A protein surface that mixes greasy side chains with charged ones poses an awkward chemical problem. A binder gains by covering the nonpolar parts, but it pays for every charge that it strips of water and leaves without a partner. Here a nanobody faced such a surface, formed by helices and loops of an S-adenosyl-L-homocysteine hydrolase from Erythrobacteraceae, possibly just one domain of the enzyme. All structures and effects described here came from computation, and none was measured in an experiment.

The target sequence: MAMLVGAAVPVHAASDYSSAEKLRKLDIMLMVTALRCRHGSQNFQRDYEKFSAAHNVTMQGAAKTLQASYATKAGAKGARRQLDTISVGMANRYGQGHPWLECAELKQVTQNLAADRDSSRLLAAADELLANSRPAKFAMKR

The starting nanobody: QVQLQESGGGLVQAGGSLRLSCAASGNIFAFIRIGWYRQAPGKEREFVAAIRILGKTNYADSVKGRFTISRDNAKNTVYLQMNSLKPEDTAVYYCASLTGRYWGQGTQVTVSS

A model of the two together, with the target as the first chain:
Amino acid sequence: MAMLVGAAVPVHAASDYSSAEKLRKLDIMLMVTALRCRHGSQNFQRDYEKFSAAHNVTMQGAAKTLQASYATKAGAKGARRQLDTISVGMANRYGQGHPWLECAELKQVTQNLAADRDSSRLLAAADELLANSRPAKFAMKR
Amino acid sequence: QVQLQESGGGLVQAGGSLRLSCAASGNIFAFIRIGWYRQAPGKEREFVAAIRILGKTNYADSVKGRFTISRDNAKNTVYLQMNSLKPEDTAVYYCASLTGRYWGQGTQVTVSS
């Protein structure tokens, strides 16, 4: 049988997260890191407020989509628990600082996202900014 | 979609110079950190240099002092200035985001003795 074994591998569109989940996580990451960076020369709380205002409809829509998706499977109480799990996980991951972005870089990124009302750009930004760990072969000194 | 495109490779004599360019499309240049990597025949891909969003740079020890990475945000482009080239710098040079999510197709650099 094995005539086209390698060519028969299914194509997978492996997404780490749904679009709504990525948007929710991006928002939480910026909020948590803005709090972490608030004491110093690179405070970007005001920039996060502008970001939040500029994308409020999109972020509220993402939160609703997540709640509805989780409630289909786990009911309303289960959906709340899953949303809380996301928030706790993000606070644990970013509460002591972003693993590879400094406060100055986060400020610049937040300013750029706040100035751009095109929400389609947010998903691409999330893909780059929410990396959970450095790739093993890309060591970059602090 | 983000695309990275290298240019500027070629054949050069030892001691010579080349400047590589990495043009980024997709309107997210301001959010990505870009590095240069190289792969010589029969060897693993290795880190060469990287530049962060606000311009902080890092270099592999083997190229420090000879190569300079820079970025021009107005042109959405990262450059690698390669001076004092040696035959051991011969490789395909790739630009990539530091997350590993976006890679160019590579440009050949050949340094003859």
């Amino acid at each position: 049988m094995a005539m086209l074994v390698g060519a028969a591998v299914p194509v997978h569109a492996a997404s780490d997260y749904s679009s709504a989940e990525k948007l929710r996580k991006l928002d939480i990451m910026l909020m948590v890191t803005a709090l972490r960076c608030r004491h110093g020369s690179q405070n970007f709380q005001r920039d996060y407020e502008k970001f939040s205002a500029a994308h409020n409809v999109t972020m509220q829509g993402a939160a609703k989509t997540l709640q509805a998706s989780y409630a289909t499977k786990a009911g309303a109480k289960g959906a709340r628990r899953q949303l809380d799990t996301i928030s706790v996980g993000m606070a644990n991951r970013y509460g002591q600082g972003h693993p590879w972005l400094e406060c100055a870089e986060l400020k610049q990124v937040t300013q750029n996202l706040a100035a751009d009302r095109d929400s389609s750009r947010l998903l691409a930004a999330a893909d780059e900014l929410l990396a959970n760990s450095r790739p093993a072969k890309f060591a970059m000194k602090r | 979609q983000v695309q990275l495109q290298e240019s500027g490779g070629g054949l050069v004599q030892a001691g010579g110079s080349l400047r590589l360019s990495c043009a980024a499309s997709g309107n997210i240049f301001a959010f990505i950190r870009i590095g240069w990597y190289r792969q010589a025949p029969g060897k693993e891909r290795e880190f060469v240099a990287a530049i962060r969003i606000l311009g902080k740079t890092n270099y592999a020890d083997s190229v420090k002092g000879r190569f300079t990475i820079s970025r021009d945000n107005a042109k959405n482009t990262v450059y690698l200035q390669m001076n004092s080239l040696k035959p051991e710098d011969t490789a395909v040079y790739y630009c990539a985001s530091l997350t590993g999510r976006y890679w160019g197709q590579g440009t050949q650099v050949t340094v003859s003795s």

Residues are numbered sequentially along each chain, not by an antibody scheme. In the starting model, the binder's CDR1 laid F31 against a target helix and its surroundings, CDR2 paired R52 with the target's E105, and CDR3 gathered around the target's E128. Each variant carried one mutation in the binder and was compared with the best design so far.

I53H, in CDR2, was predicted to be deleterious. The isoleucine had rested against the target's V109, and with histidine the complex could not be modelled with confidence. A polar ring is probably a poor replacement for an aliphatic side chain facing a valine.

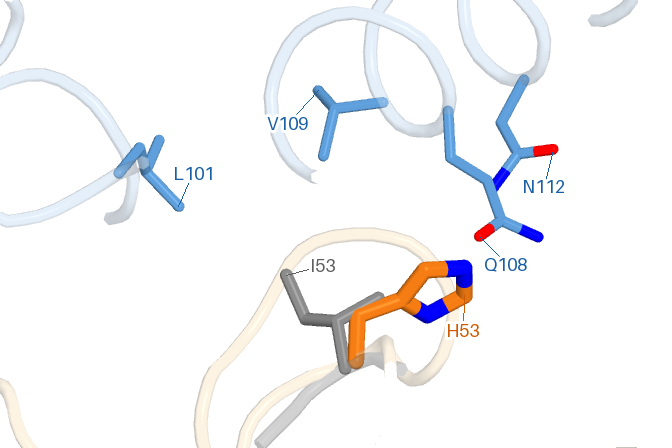
I53H near target L101, Q108, V109 and N112, with the old side chain in gray, the new one in orange and target residues in blue. Throughout, dashed lines are the polar contacts of just the one model drawn; the text follows the consensus of the predictions, so the two can differ.

Next door, R52Y was predicted to be deleterious. The arginine had formed a salt bridge with the target's E105 and a hydrogen bond to the backbone of its W100. Tyrosine kept neither and only grazed E105. The binder shifted, and a new contact between its W103 and the target's M140 did not make up the difference.

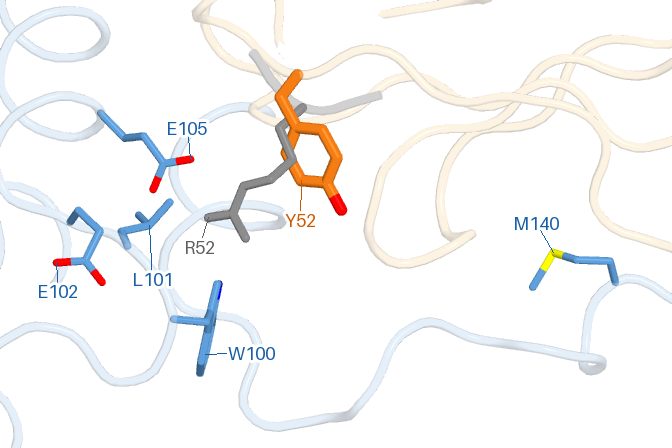
R52Y with target W100, L101, E102, E105 and M140.

For A50I, also in CDR2, the prediction was deleterious. Neither side chain made lasting contact with the target, so direct contacts do not explain the result. The pose moved, perhaps because the larger residue crowded its neighbours within the binder.

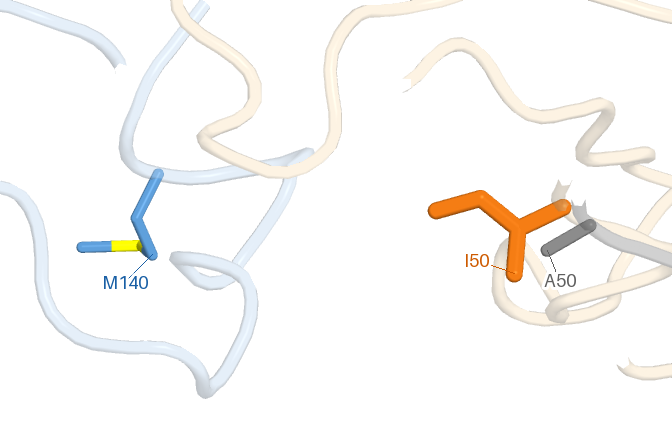
A50I with target M140.

R52L was predicted to be deleterious. Leucine, like tyrosine, lost the salt bridge and the hydrogen bond, hardly reached the target's E105, and shifted the pose. With an aromatic and an aliphatic replacement both falling short, the likely requirement here was a long, positively charged hydrogen-bond donor.

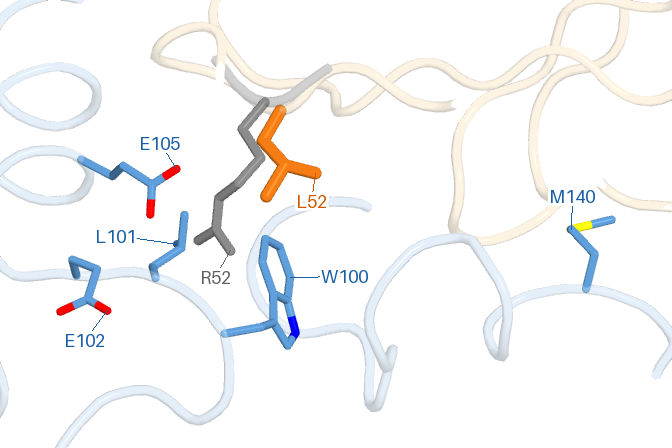
R52L with target W100, L101, E102, E105 and M140.

In CDR1, F31R was predicted to be strongly deleterious. The phenyl ring had lain among the target's V109, N112, L113, R121 and A125, and arginine left no reliable model of the complex. Placing a charge in this largely nonpolar patch, close to another arginine, was plausibly too costly.

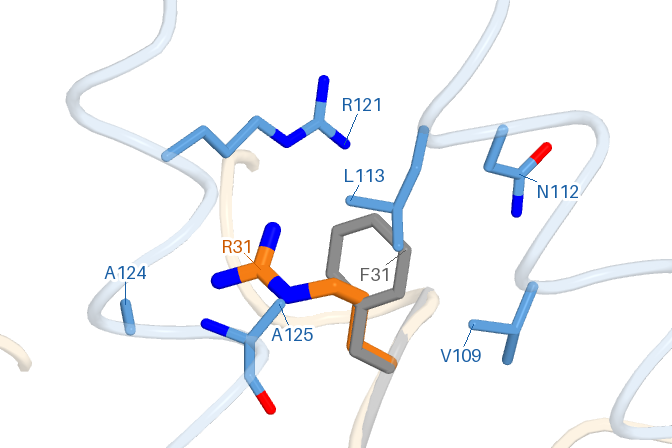
F31R, laid onto the earlier design's pose, with target V109, N112, L113, R121, A124 and A125.

The CDR3 mutation T99K was predicted to be neutral. Threonine had packed and hydrogen-bonded against the target's E128. Lysine kept a hydrogen bond to E128 through its backbone, reached the target's W100 and S133, and made hydrogen bonds to the backbone of L130, S133 and A136. A richer set of contacts did not make a better design, possibly because ordering and desolvating a lysine offset the gain. The threonine stayed.

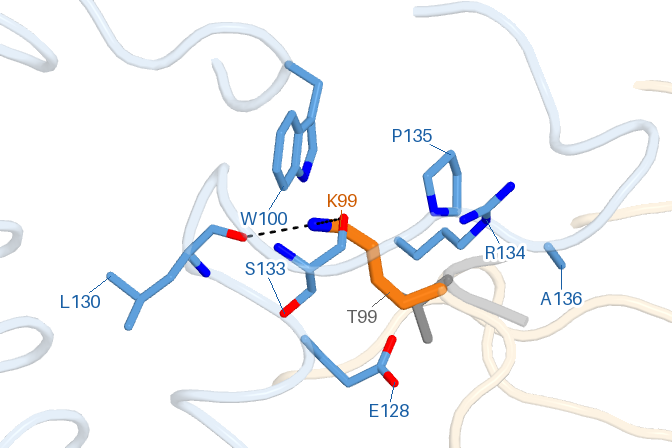
T99K with target W100, E128, L130, S133 and A136.

F29S, in CDR1, was predicted to be beneficial. The phenylalanine had no persistent partner on the target, whereas serine packed against the target's N112 and hydrogen-bonded to it through its own backbone. The whole binder resettled. Its F31 left the target's L113 and met E128, its I32 exchanged E128 for L101, its I53 reached E105, and its R33 came off W100. Removing an idle, bulky ring may have let the loop sit closer. This variant became the best design so far.

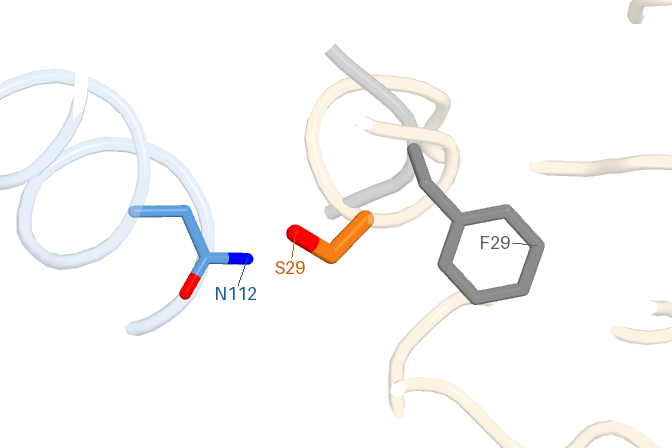
F29S with target N112, the old binder laid onto the new pose.

On that background, the CDR3 mutation L98H was predicted to be beneficial. Leucine had packed on the target's W100 and used its backbone to hydrogen-bond to E128. Histidine preserved both interactions, added packing on the target's P135 and a hydrogen bond to the backbone of N132, and paired its own backbone with that of A136. The binder's R52 also came to rest on W100. An imidazole can both pack and hydrogen-bond, which probably suited a loop offering rings and exposed backbone. H98 was carried forward with S29.

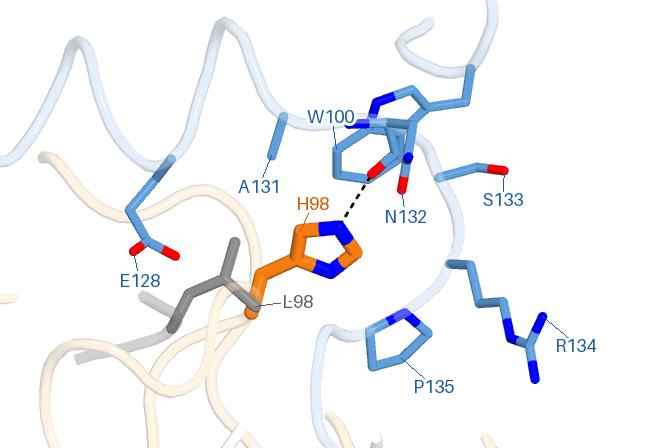
L98H with target W100, E128, N132, S133 and P135.

A deleterious effect was predicted for Y102K in CDR3. The tyrosine had packed on the target's A124 and hydrogen-bonded to D127. Lysine might seem a natural partner for that acidic stretch, yet it held no steady contact. The pose shifted, and the binder's F31 and R101 lost their packing on A124 and D127, respectively. The ring seems to have provided support that a flexible charge could not.

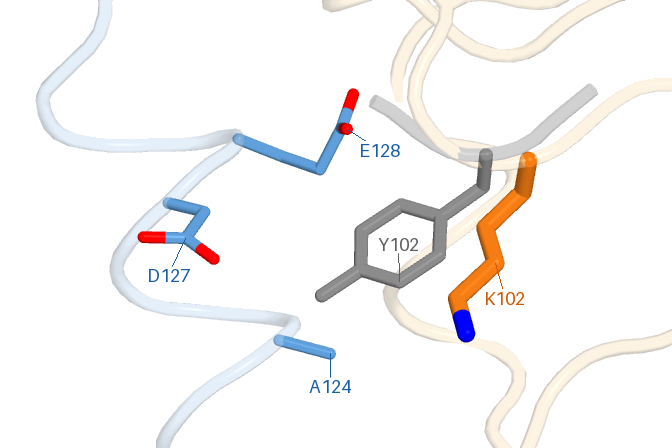
Y102K with target A124, D127 and E128.

N27K, in CDR1, came out as neutral in the prediction. Asparagine had only brushed the target's D116 and R121, while lysine packed on D116 without forming a salt bridge. This peripheral contact apparently added little, and the asparagine was retained.

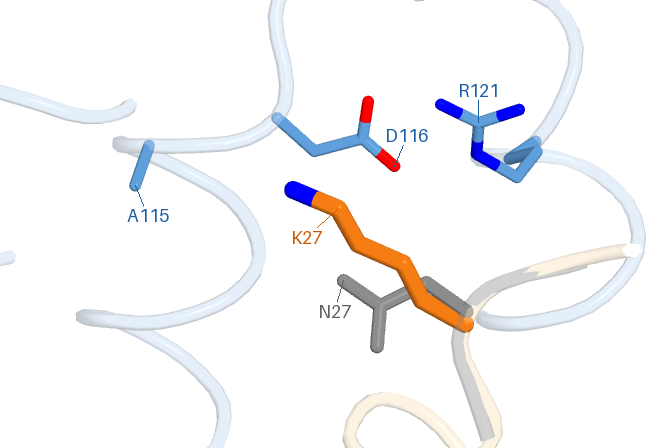
N27K with target A115, D116 and R121.

I32P, further along CDR1, was predicted to be beneficial. Isoleucine had touched the target's W100, L101 and E105. Proline kept W100 and L101, gave up E105, and reached E128 and L129. Elsewhere, the binder's N27 gained a hydrogen bond to the target's D116, and its Y102 packed on E128. The compact ring probably fitted well between the tryptophan and the leucines, and it may also have stiffened the loop. P32 joined S29 and H98 in the best design so far.

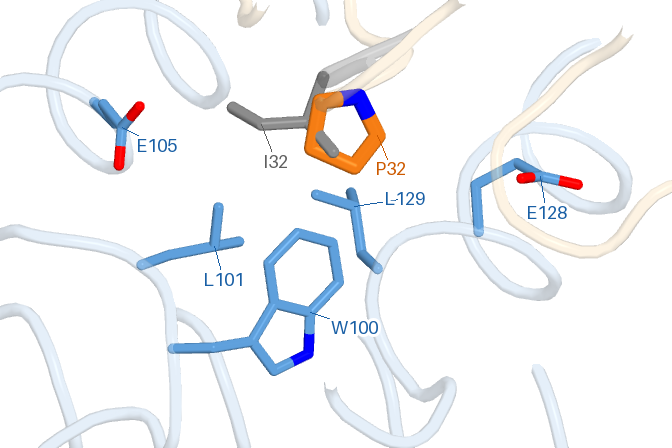
I32P with target W100, L101, E105, E128 and L129.

F31H was predicted to be deleterious. By now the phenylalanine lay on the target's A124, A125 and E128, and histidine kept only a faint touch on E128. The binder's R52 also lost its packing on the target's W100. A smaller, more polar ring was presumably a poor cover for the alanine methyl groups.

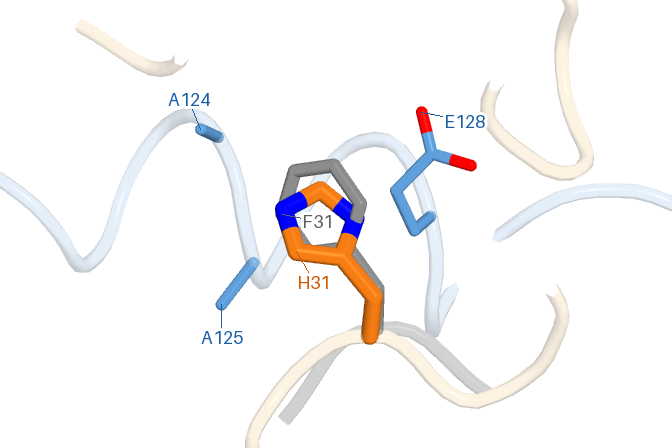
F31H with target A124, A125 and E128.

For S29T the predicted effect was neutral. Threonine reproduced serine's packing and backbone hydrogen bond with the target's N112. Because that bond came from the binder's main chain, either small residue could supply it. Serine was kept.

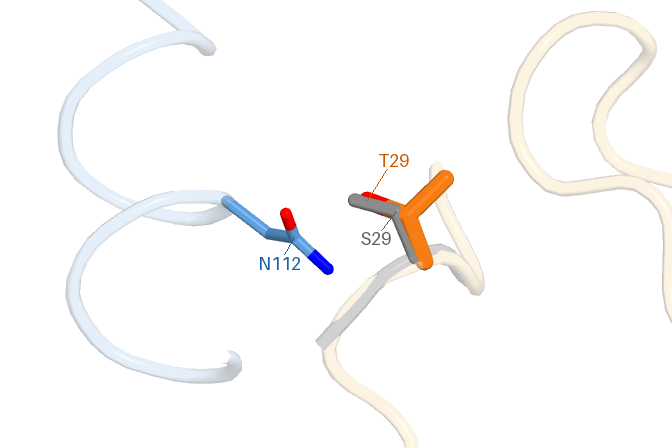
S29T with target N112.

P32D was predicted to be strongly deleterious. Proline had nestled among the target's W100, L101, E128 and L129, and with aspartate no dependable pose emerged. A carboxylate there would probably lose its water among nonpolar side chains while also being repelled by E128.

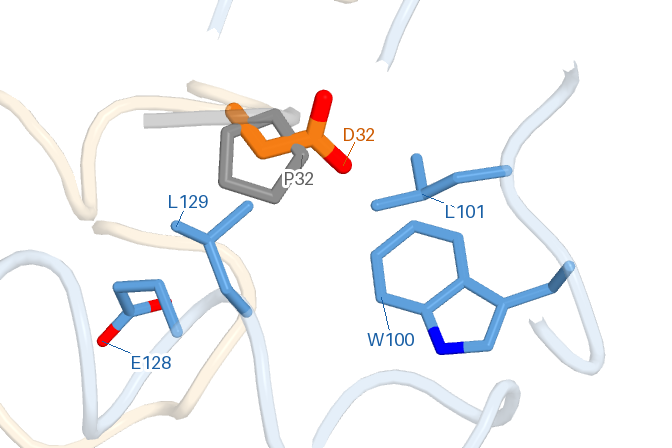
P32D, laid onto the earlier design's pose, with target W100, L101, E128 and L129.

In CDR3, G100Y was predicted to be neutral. Glycine had made only glancing contact with the target's A136 and F138, whereas tyrosine spread over R134, P135, K137 and F138. The binder's W103 gained the target's M140, but its H98 lost S133. The extra surface brought no net advantage, perhaps because this target loop was mobile, and glycine remained.

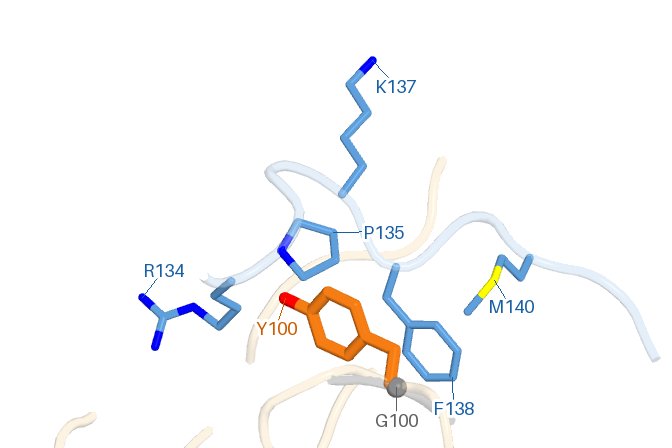
G100Y with target R134, P135, K137, F138 and M140.

The prediction for F31Y was deleterious. Tyrosine still touched the target's A124 but lost the contacts that phenylalanine had made with A125 and E128. Even an added hydroxyl seemed enough to unseat the ring. Together with the arginine and histidine variants, this suggested a preference for a purely nonpolar side chain.

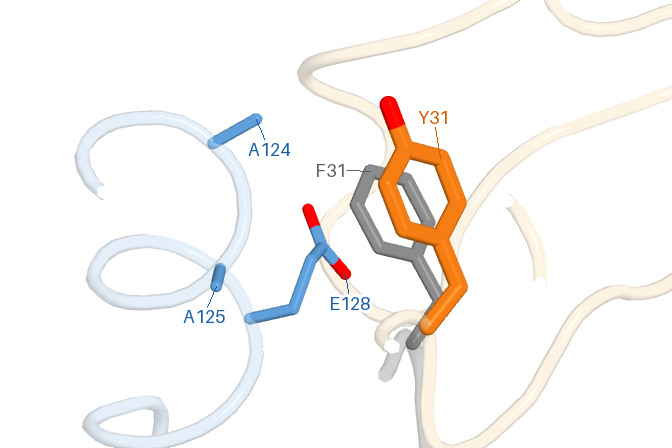
F31Y with target A124, A125 and E128.

The best design overall combined F29S, L98H and I32P. It was predicted to be far better than the starting nanobody, and its interface was modelled with confidence.

Its sequence: QVQLQESGGGLVQAGGSLRLSCAASGNISAFPRIGWYRQAPGKEREFVAAIRILGKTNYADSVKGRFTISRDNAKNTVYLQMNSLKPEDTAVYYCASHTGRYWGQGTQVTVSS

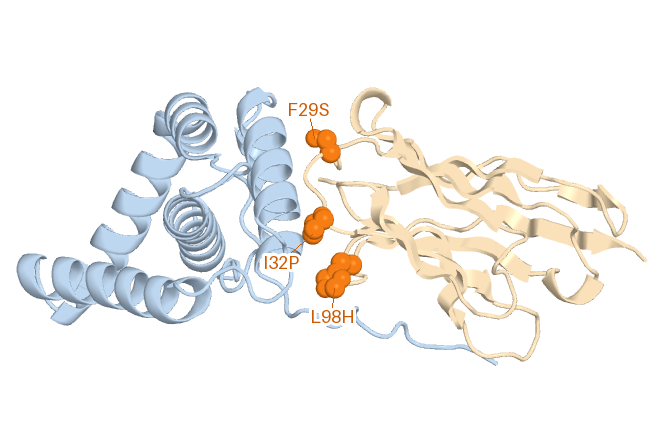
The whole final complex, with the target in pale blue, the binder in pale orange and the side chains that differ from the start as orange spheres.

What, then, does this target want from a binder? In CDR1, the predictions favor phenylalanine at 31 over the target's A124 and A125, a compact nonpolar proline at 32 against its W100, L101 and L129, and a small serine or threonine at 29, with the backbone meeting N112. In CDR2, they favor arginine at 52 for the target's E105 and the backbone of W100, with aliphatic isoleucine at 53 beside V109 and a small alanine at 50. In CDR3, they favor histidine at 98 along the target loop from N132 to A136, and tyrosine at 102 against A124 and D127. The binder's S97, H98 and T99 together surround the target's E128 with hydrogen bonds.

The predictions weigh most heavily against charge at binder positions 31 and 32. They also disfavor polar rings at 31 and 53, loss of the arginine at 52, extra bulk at 50 and lysine at 102. Larger side chains at 27, 99 and 100 added contacts without a predicted benefit, so matching the chemistry of each patch appears to matter more than touching more of the target.